An antibody Fv against a Hanseniaspora glutaredoxin domain-containing protein

This site asks a binder to satisfy two kinds of chemistry at once. Tryptophan, proline, valine and other nonpolar side chains offer surface to bury, but acidic and basic groups lie among them, and covering a charge without giving it a partner is costly. The target is a glutaredoxin domain-containing protein from Hanseniaspora, and the binder is an antibody Fv.

Target sequence: MAITLEAARKEVTQILKNHKFVQLSASWCPDCVYTKNIFQKHGVYDKFYFFEIGNYNRGTKDFDNYYLAFQEAAKKKNLPLIFADGKFIGTEHTIHDWENKGTLEKEFKNLGLL

Starting Fv: VH: QVQLVQSGAEVKKPGSSVKVSCKASGGTISLFGISWVRQAPGQGLEWMGSIMTFIDLINYAQKFQGRVTITADESTSTAYMELSSLRSEDTAVYYCARQKFFGIDHWGQGTLVTVSS VL: DIQMTQSPSSVSASVGDRVTITCRASQGISGFLNWYQQKPGKAPKLLIYAVDDLQSGVPSRFSGSGSGTDFTLTISSLQPEDFATYYCQQSYSLPTFGQGTKVEIK

In silico complex, binder last:
Amino acid sequence: MAITLEAARKEVTQILKNHKFVQLSASWCPDCVYTKNIFQKHGVYDKFYFFEIGNYNRGTKDFDNYYLAFQEAAKKKNLPLIFADGKFIGTEHTIHDWENKGTLEKEFKNLGLL
Amino acid sequence: QVQLVQSGAEVKKPGSSVKVSCKASGGTISLFGISWVRQAPGQGLEWMGSIMTFIDLINYAQKFQGRVTITADESTSTAYMELSSLRSEDTAVYYCARQKFFGIDHWGQGTLVTVSS
Amino acid sequence: DIQMTQSPSSVSASVGDRVTITCRASQGISGFLNWYQQKPGKAPKLLIYAVDDLQSGVPSRFSGSGSGTDFTLTISSLQPEDFATYYCQQSYSLPTFGQGTKVEIK
């Protein structure tokens, strides 16, 4: 039986409460692979809880309801969605911007990743 | 910023093959996907296939299955699309572009392939 | 494959007009709908992703809407640089494009 949206919301709330750093992620998503690579390069990868939404097939209620629940928490449609201390902080665009400006490690320090 | 630069125009005979290159500059193709899209003169856009180099995943549109081969060389940051058994209706501009979760951005300049006898 | 059908095939409009282009998917695509603009002799440019999110640098006169199988691109006040061909594209499965809508000067 597929997860309901209400149950997905409760689970997402608990994930965001229980983990300081969270990324909604899929292994087949190029944007998610980019951010994971950056996290590995800077030694912060193992500080993240990665919710692997790719464990659910696109077009299923499980996928759709988890994705909607994370979108509500982030107020953003994207993959990945990155959270710190239960609050949405950005997407792969955010990480690209910090890398391009040369502020990546400063922002990681501000977040408590470094 | 990643830029995609494609090989030059080609004129081919029916029955032959063409291989178009797509070189990434300002980054490596190992961190994103590459899609190939073509457009015949006066026609719309037609997705041909993609490669997600980071997990070695290649997908082809059903129409081109068996005739198209998409590859990548990470050491040169270059993707390739080869189309075999060319016919006159394969005359088109062939684009490579970065495949994202939502949409296809950062398009190459296009490569005109003309198939004529 | 998911078929994308655009309507109309072409639009003749004046600067300042509101232009609406529709796109229908052959099945539900869960909001995996993108819009592209293409000018003659140029590569396509991503305008809108995920139904209604503007790509960076795209003017706010462009907007997207829709759900399920029916989607709309709207240009609220047509500008001279907006005369182009517009394509919708689903990315729920292997990508497919609509056949295009040409916006021409009246």
């Amino acid at each position: 039986m597929a997860i309901t949206l209400e149950a997905a919301r409760k689970e997402v709330t608990q994930i965001l409460k229980n983990h300081k750093f969270v990324q909604l992620s899929a292994s087949w998503c190029p944007d998610c692979v980019y951010t994971k690579n950056i996290f590995q390069k800077h030694g912060v990868y193992d500080k993240f809880y990665f919710f692997e939404i790719g464990n659910y097939n696109r077009g299923t209620k499980d996928f759709d309801n988890y994705y909607l629940a994370f979108q509500e928490a982030a107020k953003k449609k994207n993959l990945p969605l990155i959270f710190a201390d239960g609050k949405f902080i950005g997407t792969e665009h955010t990480i690209h911007d910090w890398e391009n400006k040369g502020t990546l490690e400063k922002e990681f320090k501000n977040l408590g990743l470094l | 910023q990643v830029q995609l630069v494609q090989s030059g125009a080609e004129v081919k005979k029916p029955g032959s093959s063409v291989k178009v290159s797509c070189k990434a500059s300002g980054g490596t193709i190992s961190l994103f996907g590459i899609s190939w899209v073509r457009q015949a003169p006066g026609q719309g856009l037609e997705w041909m296939g993609s490669i997600m180099t980071f997990i070695d995943l290649i997908n082809y549109a059903q129409k081109f299955q068996g005739r198209v081969t998409i590859t990548a060389d990470e050491s040169t940051s270059t993707a390739y699309m080869e189309l075999s058994s060319l016919r006159s209706e394969d005359t088109a501009v062939y684009y490579c572009a970065r495949q994202k979760f939502f949409g296809i951005d950062h398009w190459g300049q296009g490569t005109l392939v003309t198939v004529s006898s | 494959d998911i078929q994308m059908t655009q309507s109309p095939s072409s639009v003749s409009a004046s600067v300042g007009d509101r232009v609406t282009i529709t796109c229908r998917a052959s099945q539900g695509i869960s909001g995996f709908l993108n819009w592209y603009q293409q000018k003659p002799g140029k590569a396509p440019k991503l305008l809108i992703y995920a139904v209604d999110d503007l790509q960076s640098g795209v003017p706010s006169r462009f907007s997207g809407s829709g759900s399920g199988t029916d989607f709309t691109l709207t240009i609220s006040s047509l500008q001279p640089e907006d005369f182009a061909t517009y394509y919708c594209q689903q990315s729920y499965s292997l990508p497919t494009f609509g056949q295009g809508t040409k916006v021409e000067i009246k």

Nothing here has been measured; every structure and every outcome is a prediction. Binder residues are marked HC or LC for the heavy or light chain, unmarked residues belong to the target, and numbering runs sequentially along each chain. Each candidate is made from, and compared with, the best design so far, called the parent sequence.

The first candidate changes HC lysine 100 to glutamate and HC phenylalanine 101 to leucine in CDR-H3, and LC phenylalanine 32 to lysine in CDR-L1. It ranks far worse. In the parent, HC Lys100 forms salt bridges with Asp31 and Glu92, HC Phe101 lies against Trp28, Cys29, Asn78 and Leu79, and LC Phe32 grazes Arg58 and Phe63. The model cannot place the variant reliably. Putting an acid among acids is a plausible cause, but the three changes cannot be separated here.

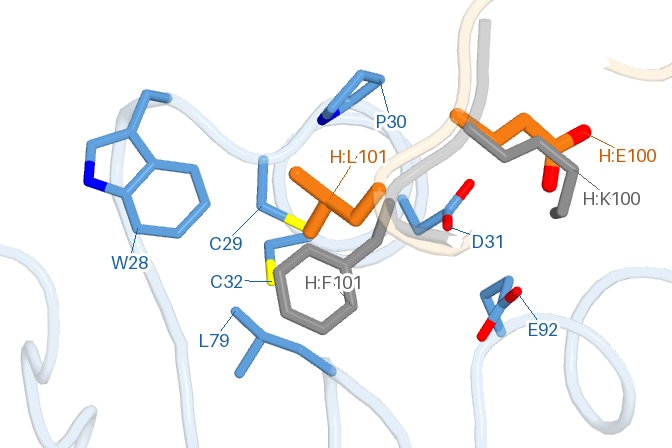
HC lysine 100 to glutamate and HC phenylalanine 101 to leucine, overlaid on the parent's pose near Trp28, Asp31 and Glu92, with old side chains gray, new ones orange and target residues blue. Dashes in these pictures mark polar contacts in a single prediction; some don't hold up in repeat predictions, and the text doesn't count them.

Changing HC leucine 31 to methionine, in CDR-H1, leaves the ranking about level. The longer side chain keeps the contact with Asn37 and also reaches Tyr34, to no evident benefit, so leucine stays.

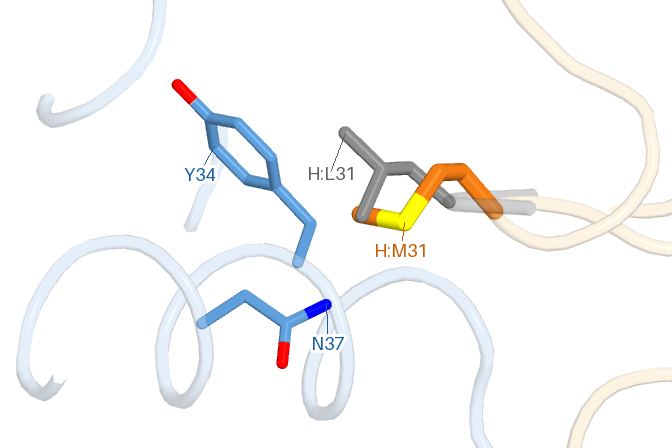
HC leucine 31 to methionine, beside Tyr34 and Asn37.

With HC phenylalanine 54 changed to isoleucine in CDR-H2, the candidate is about as likely to bind, by the model. The ring covers Cys29, Pro30 and Val33, whereas isoleucine holds only Val33. New contacts may compensate: HC Met52 meets Val33, HC Leu57 meets Trp28, and LC Ala50 makes a backbone hydrogen bond with Lys77. The parent is retained.

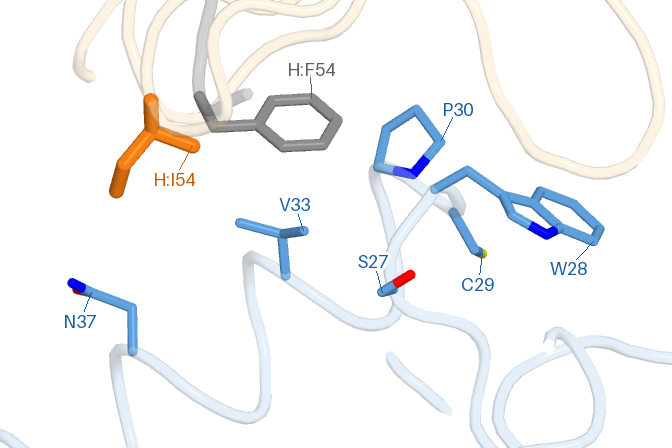
HC phenylalanine 54 to isoleucine, with Cys29, Pro30 and Val33.

LC aspartate 53 to serine, in CDR-L2, ranks worse. The aspartate only brushes Lys77, yet without it the model finds no dependable pose. Charges attract without close packing, so the acid may matter more than its slight contact suggests.

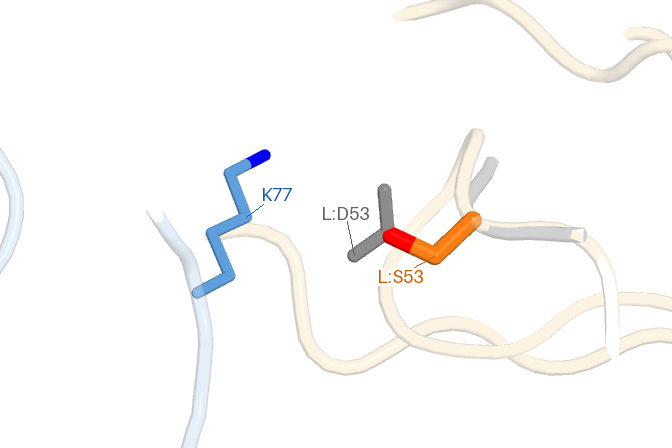
LC aspartate 53 to serine, near Lys77.

Changing HC phenylalanine 102 to leucine in CDR-H3 makes the Fv more likely to bind, by the model. The ring rests on Asn78, while leucine makes only glancing contact with Tyr67, Lys77 and Asn78. Next door, HC Phe101 gains Arg58 but gives up its backbone hydrogen bond to Asp31, and HC Leu31 leaves Asn37. Perhaps the smaller side chain lets the loop settle differently. This becomes the parent sequence.

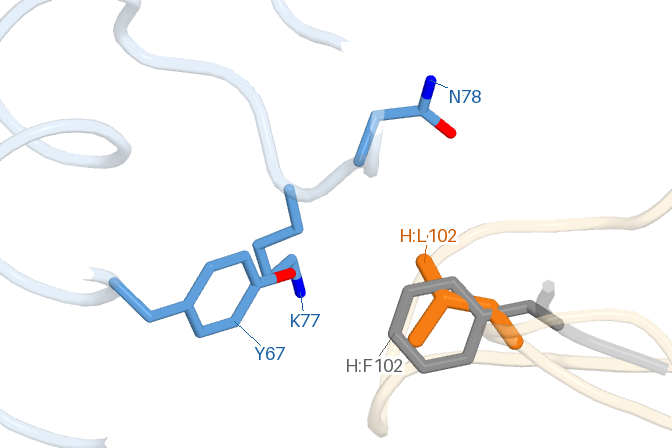
HC phenylalanine 102 to leucine, among Tyr67, Lys77 and Asn78.

HC phenylalanine 32 to methionine, in CDR-H1, ranks far better. Both side chains merely skim Pro30, so direct contact does not explain the gain. The neighboring HC Leu31 now lies against Val33 and Tyr34, suggesting that a flexible residue here helps the loop approach the target helix. The change is carried forward.

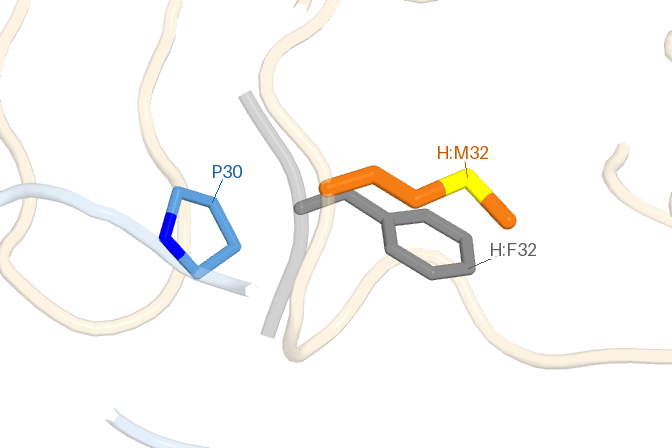
HC phenylalanine 32 to methionine, near Pro30.

The ranking hardly moves when LC serine 91 is changed to glycine in CDR-L3. This position hydrogen-bonds to Arg58 through its backbone, which glycine does too. The hydroxyl seems dispensable, but the parent keeps its serine.

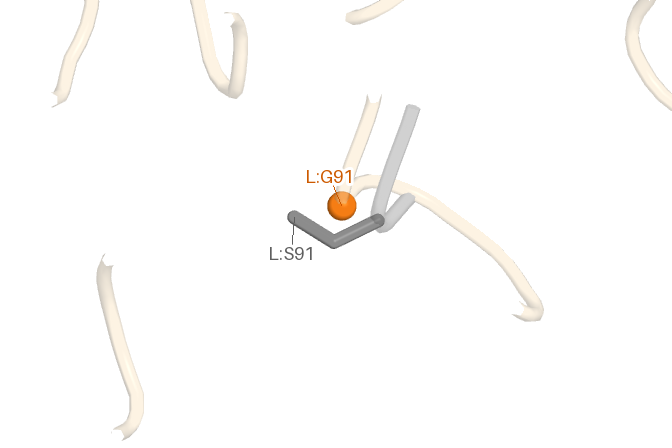
LC serine 91 to glycine, with no target residue near enough to be drawn.

HC phenylalanine 101 to leucine, on its own, is far less likely to bind, by the model. In this parent the CDR-H3 ring is surrounded by Trp28, Arg58, Phe63, Tyr67 and Leu79. Leucine retains only Trp28 and Leu79, and HC Leu31 loses Val33. Aromatic neighbors and an arginine both suit a flat ring, which a smaller aliphatic group probably cannot replace.

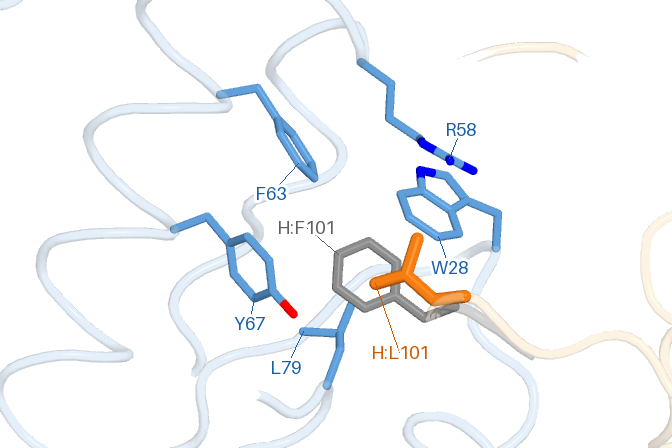
HC phenylalanine 101 to leucine, amid Trp28, Arg58, Phe63, Tyr67 and Leu79.

A candidate with HC phenylalanine 54 changed to leucine ranks far worse. Of the ring's partners, now Trp28, Pro30 and Val33, only Val33 remains, and HC Phe101 also loses Arg58 and Phe63. Isoleucine gave up similar local coverage without penalty, though in an earlier parent, so losing the ring is not a complete explanation. Side-chain shape, the different background or the disturbance to CDR-H3 could account for the difference.

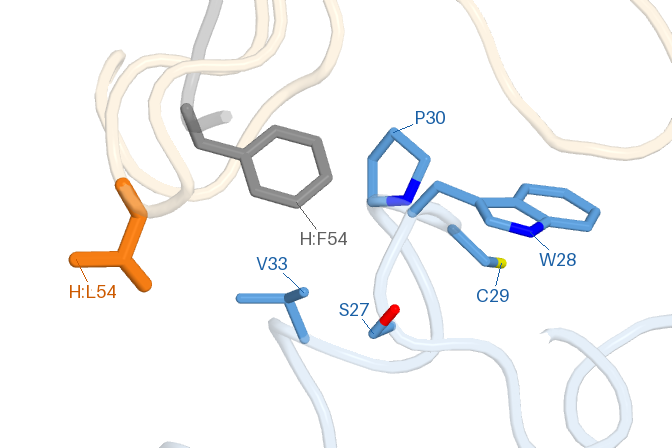
HC phenylalanine 54 to leucine, with Trp28, Pro30 and Val33.

The next candidate changes HC glycine 33 to phenylalanine in CDR-H1, HC methionine 52 to isoleucine in CDR-H2, and LC serine 30 to lysine in CDR-L1. It ranks better. The new ring sits against Pro30, which glycine scarcely reached, while HC Ile52 leaves Pro30 and only grazes Trp28. LC Lys30 trades the serine's hydrogen bond to Asp64 for a faint contact. Elsewhere, HC Lys100 gains a hydrogen bond to His93 and HC Leu31 loses Tyr34. Aromatic rings pack well against proline, but no single change can be credited, and all three enter the parent sequence.

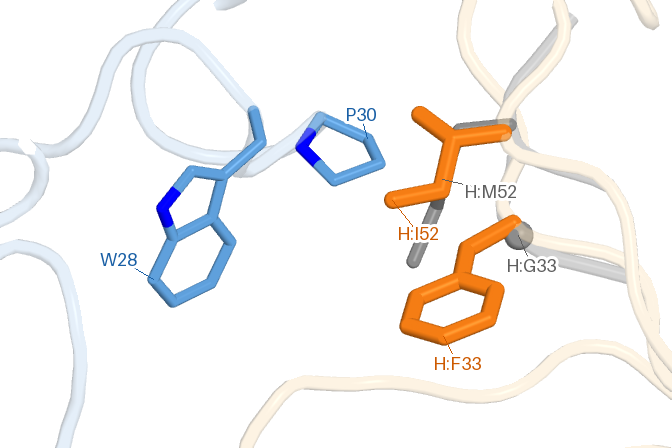
HC glycine 33 to phenylalanine and HC methionine 52 to isoleucine, beside Trp28 and Pro30.

Changing HC isoleucine 52 to leucine makes binding less likely, by the model. Leucine restores this position's contact with Pro30, while LC Tyr92 loses its packing against Asp64. With HC Phe33 already at the proline, a second side chain may crowd it, although the contacts do not establish that.

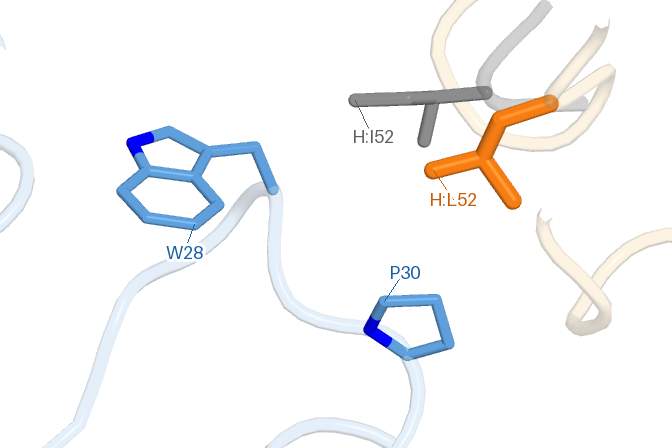
HC isoleucine 52 to leucine, next to Trp28 and Pro30.

HC phenylalanine 54 to tyrosine ranks worse. Both rings cover Trp28, Pro30 and Val33, so the contacts offer no explanation. The added hydroxyl may be poorly accommodated on this nonpolar patch.

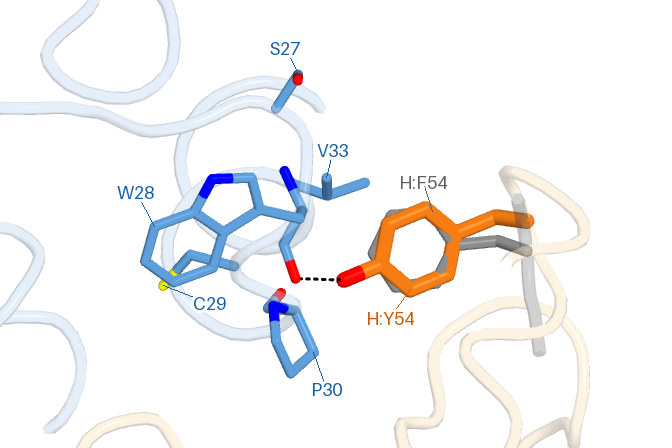
HC phenylalanine 54 to tyrosine, against Trp28, Pro30 and Val33.

In the current parent, HC phenylalanine 101 to leucine ranks far worse. This time leucine keeps Arg58, Tyr67 and Leu79 but misses Trp28 and Phe63. LC Asp53 gains contact with Lys77, and LC Tyr92 stops packing against Asp64. Leucine appears able to reach either side of the pocket without spanning it.

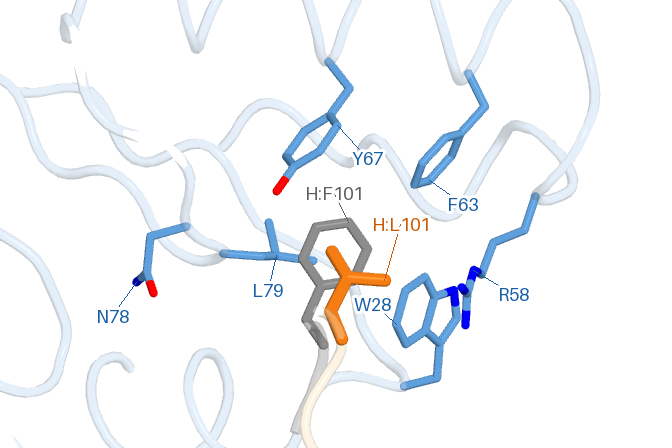
HC phenylalanine 101 to leucine, with Trp28, Arg58, Phe63, Tyr67 and Leu79.

Combining HC phenylalanine 54 to leucine, HC phenylalanine 101 to leucine and LC glutamine 55 to glutamate gives a candidate far less likely to bind, by the model. No trustworthy pose emerges. Each leucine is already damaging alone, so the result says little about LC Gln55, a CDR-L2 residue with no consistent target contact.

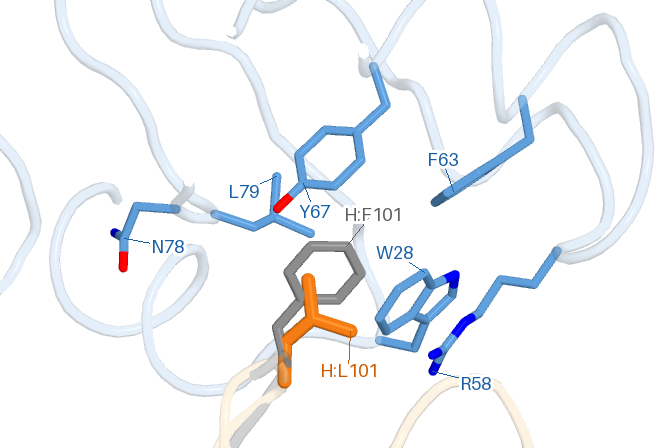
HC phenylalanine 101 to leucine, shown with Trp28, Arg58, Phe63 and Tyr67.

Another candidate changes LC tyrosine 49 to isoleucine in the framework, LC aspartate 52 to proline in CDR-L2, and LC tyrosine 92 to phenylalanine in CDR-L3. It ranks far worse. LC Ile49 loses the tyrosine's light contact with Lys76 and Lys77, and proline cannot make the aspartate's salt bridge to Lys77. LC Phe92 still lies against Gly59 but lacks the hydrogen bonds to the Gly59 backbone and Asp64. HC Lys100 also lets go of His93. These polar losses probably outweigh a new backbone hydrogen bond from LC Val51 to Lys77, though their separate costs are unknown.

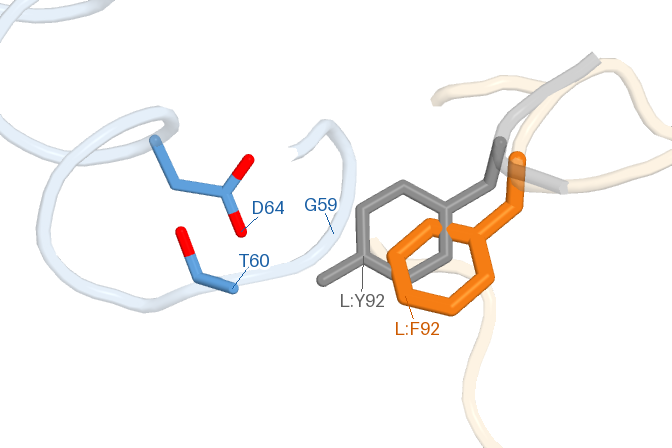
LC tyrosine 92 to phenylalanine, near Gly59, Thr60 and Asp64.

HC isoleucine 55 to leucine, HC phenylalanine 101 to tyrosine and LC aspartate 52 to serine together make binding far less likely, by the model. HC Leu55, in CDR-H2, keeps Trp28, HC Tyr101 loses Phe63, and LC Ser52 replaces the salt bridge to Lys77 with a hydrogen bond. Contacts also lapse between HC Phe54 and Trp28 and between LC Phe32 and Tyr67, as does the salt bridge from HC Lys100 to Asp31. The extra hydroxyl in the pocket and the missing acid are both suspects, but neither is isolated.

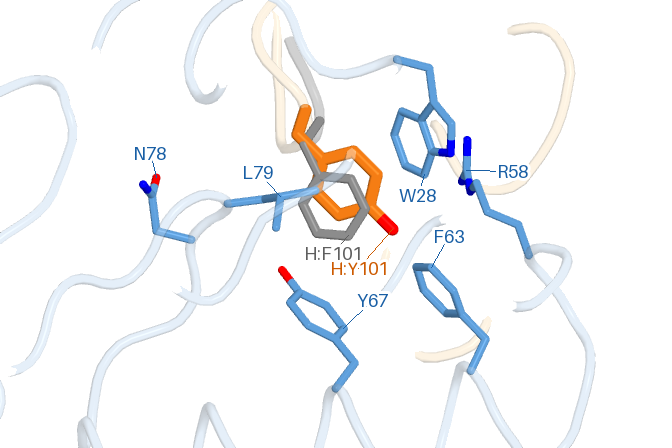
HC phenylalanine 101 to tyrosine, among Trp28, Arg58, Phe63, Tyr67 and Leu79.

Changed alone, HC lysine 100 to glutamate ranks far worse. The lysine bridges Asp31 and Glu92 and hydrogen-bonds to His93, whereas the variant cannot be placed with confidence. Glutamate removes the complementary charge and would be expected to repel both acids.

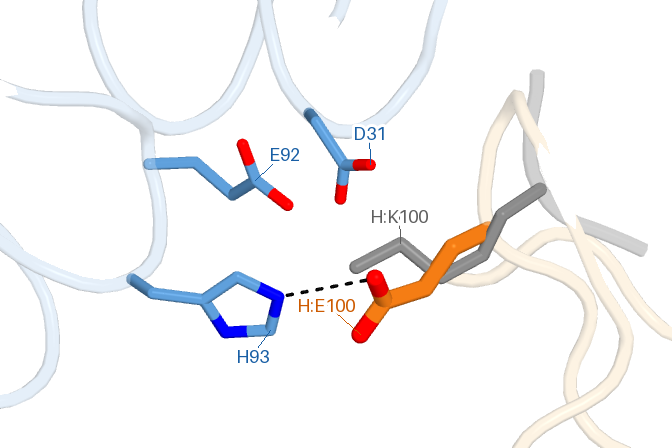
HC lysine 100 to glutamate, by Asp31, Glu92 and His93.

With HC lysine 100 changed to tyrosine, the Fv is far less likely to bind, by the model, and its pose is again uncertain. Tyrosine is bulky but uncharged, so repulsion is not required for the loss. What both replacements lack is a positive charge for Asp31 and Glu92.

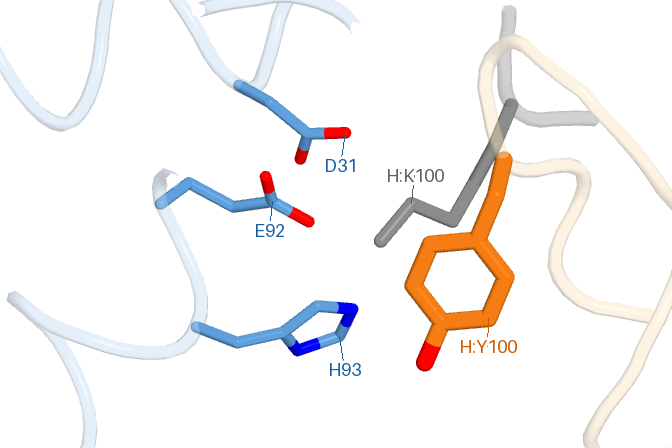
HC lysine 100 to tyrosine, by Asp31, Glu92 and His93.

The best design is the parent sequence carrying HC Met32, HC Phe33, HC Ile52, HC Leu102 and LC Lys30. It ranks far better than the starting Fv, and its interface is predicted with confidence.

Final Fv: VH: QVQLVQSGAEVKKPGSSVKVSCKASGGTISLMFISWVRQAPGQGLEWMGSIITFIDLINYAQKFQGRVTITADESTSTAYMELSSLRSEDTAVYYCARQKFLGIDHWGQGTLVTVSS VL: DIQMTQSPSSVSASVGDRVTITCRASQGIKGFLNWYQQKPGKAPKLLIYAVDDLQSGVPSRFSGSGSGTDFTLTISSLQPEDFATYYCQQSYSLPTFGQGTKVEIK

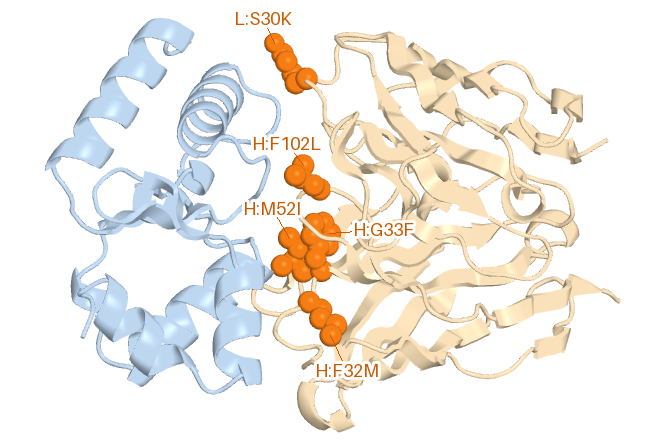
The final complex, with the target pale blue, the binder pale orange and side chains that differ from the start shown as orange spheres.

The predictions favor a nonpolar center with matched charges around it. The clearest preferences are phenylalanine at HC 101, filling the pocket of Trp28, Arg58, Phe63, Tyr67 and Leu79, and lysine at HC 100, facing Asp31, Glu92 and His93. The Trp28, Pro30 and Val33 patch is covered by HC Leu31, HC Phe33, HC Phe54 and HC Ile55. Beside these contact residues, methionine at HC 32 and leucine at HC 102 do better than phenylalanine, and isoleucine at HC 52 does better than leucine.

On the light chain, the model favors an acidic partner for Lys77, which forms salt bridges with both LC Asp52 and LC Asp53 in the final design. LC Tyr92 supplies hydrogen bonds to Gly59 and Asp64, although it and LC Asp52 are only ever changed in combination. The changes to avoid are removing the positive charge at HC 100, putting leucine at HC 101, putting leucine or tyrosine at HC 54, and stripping acid from CDR-L2.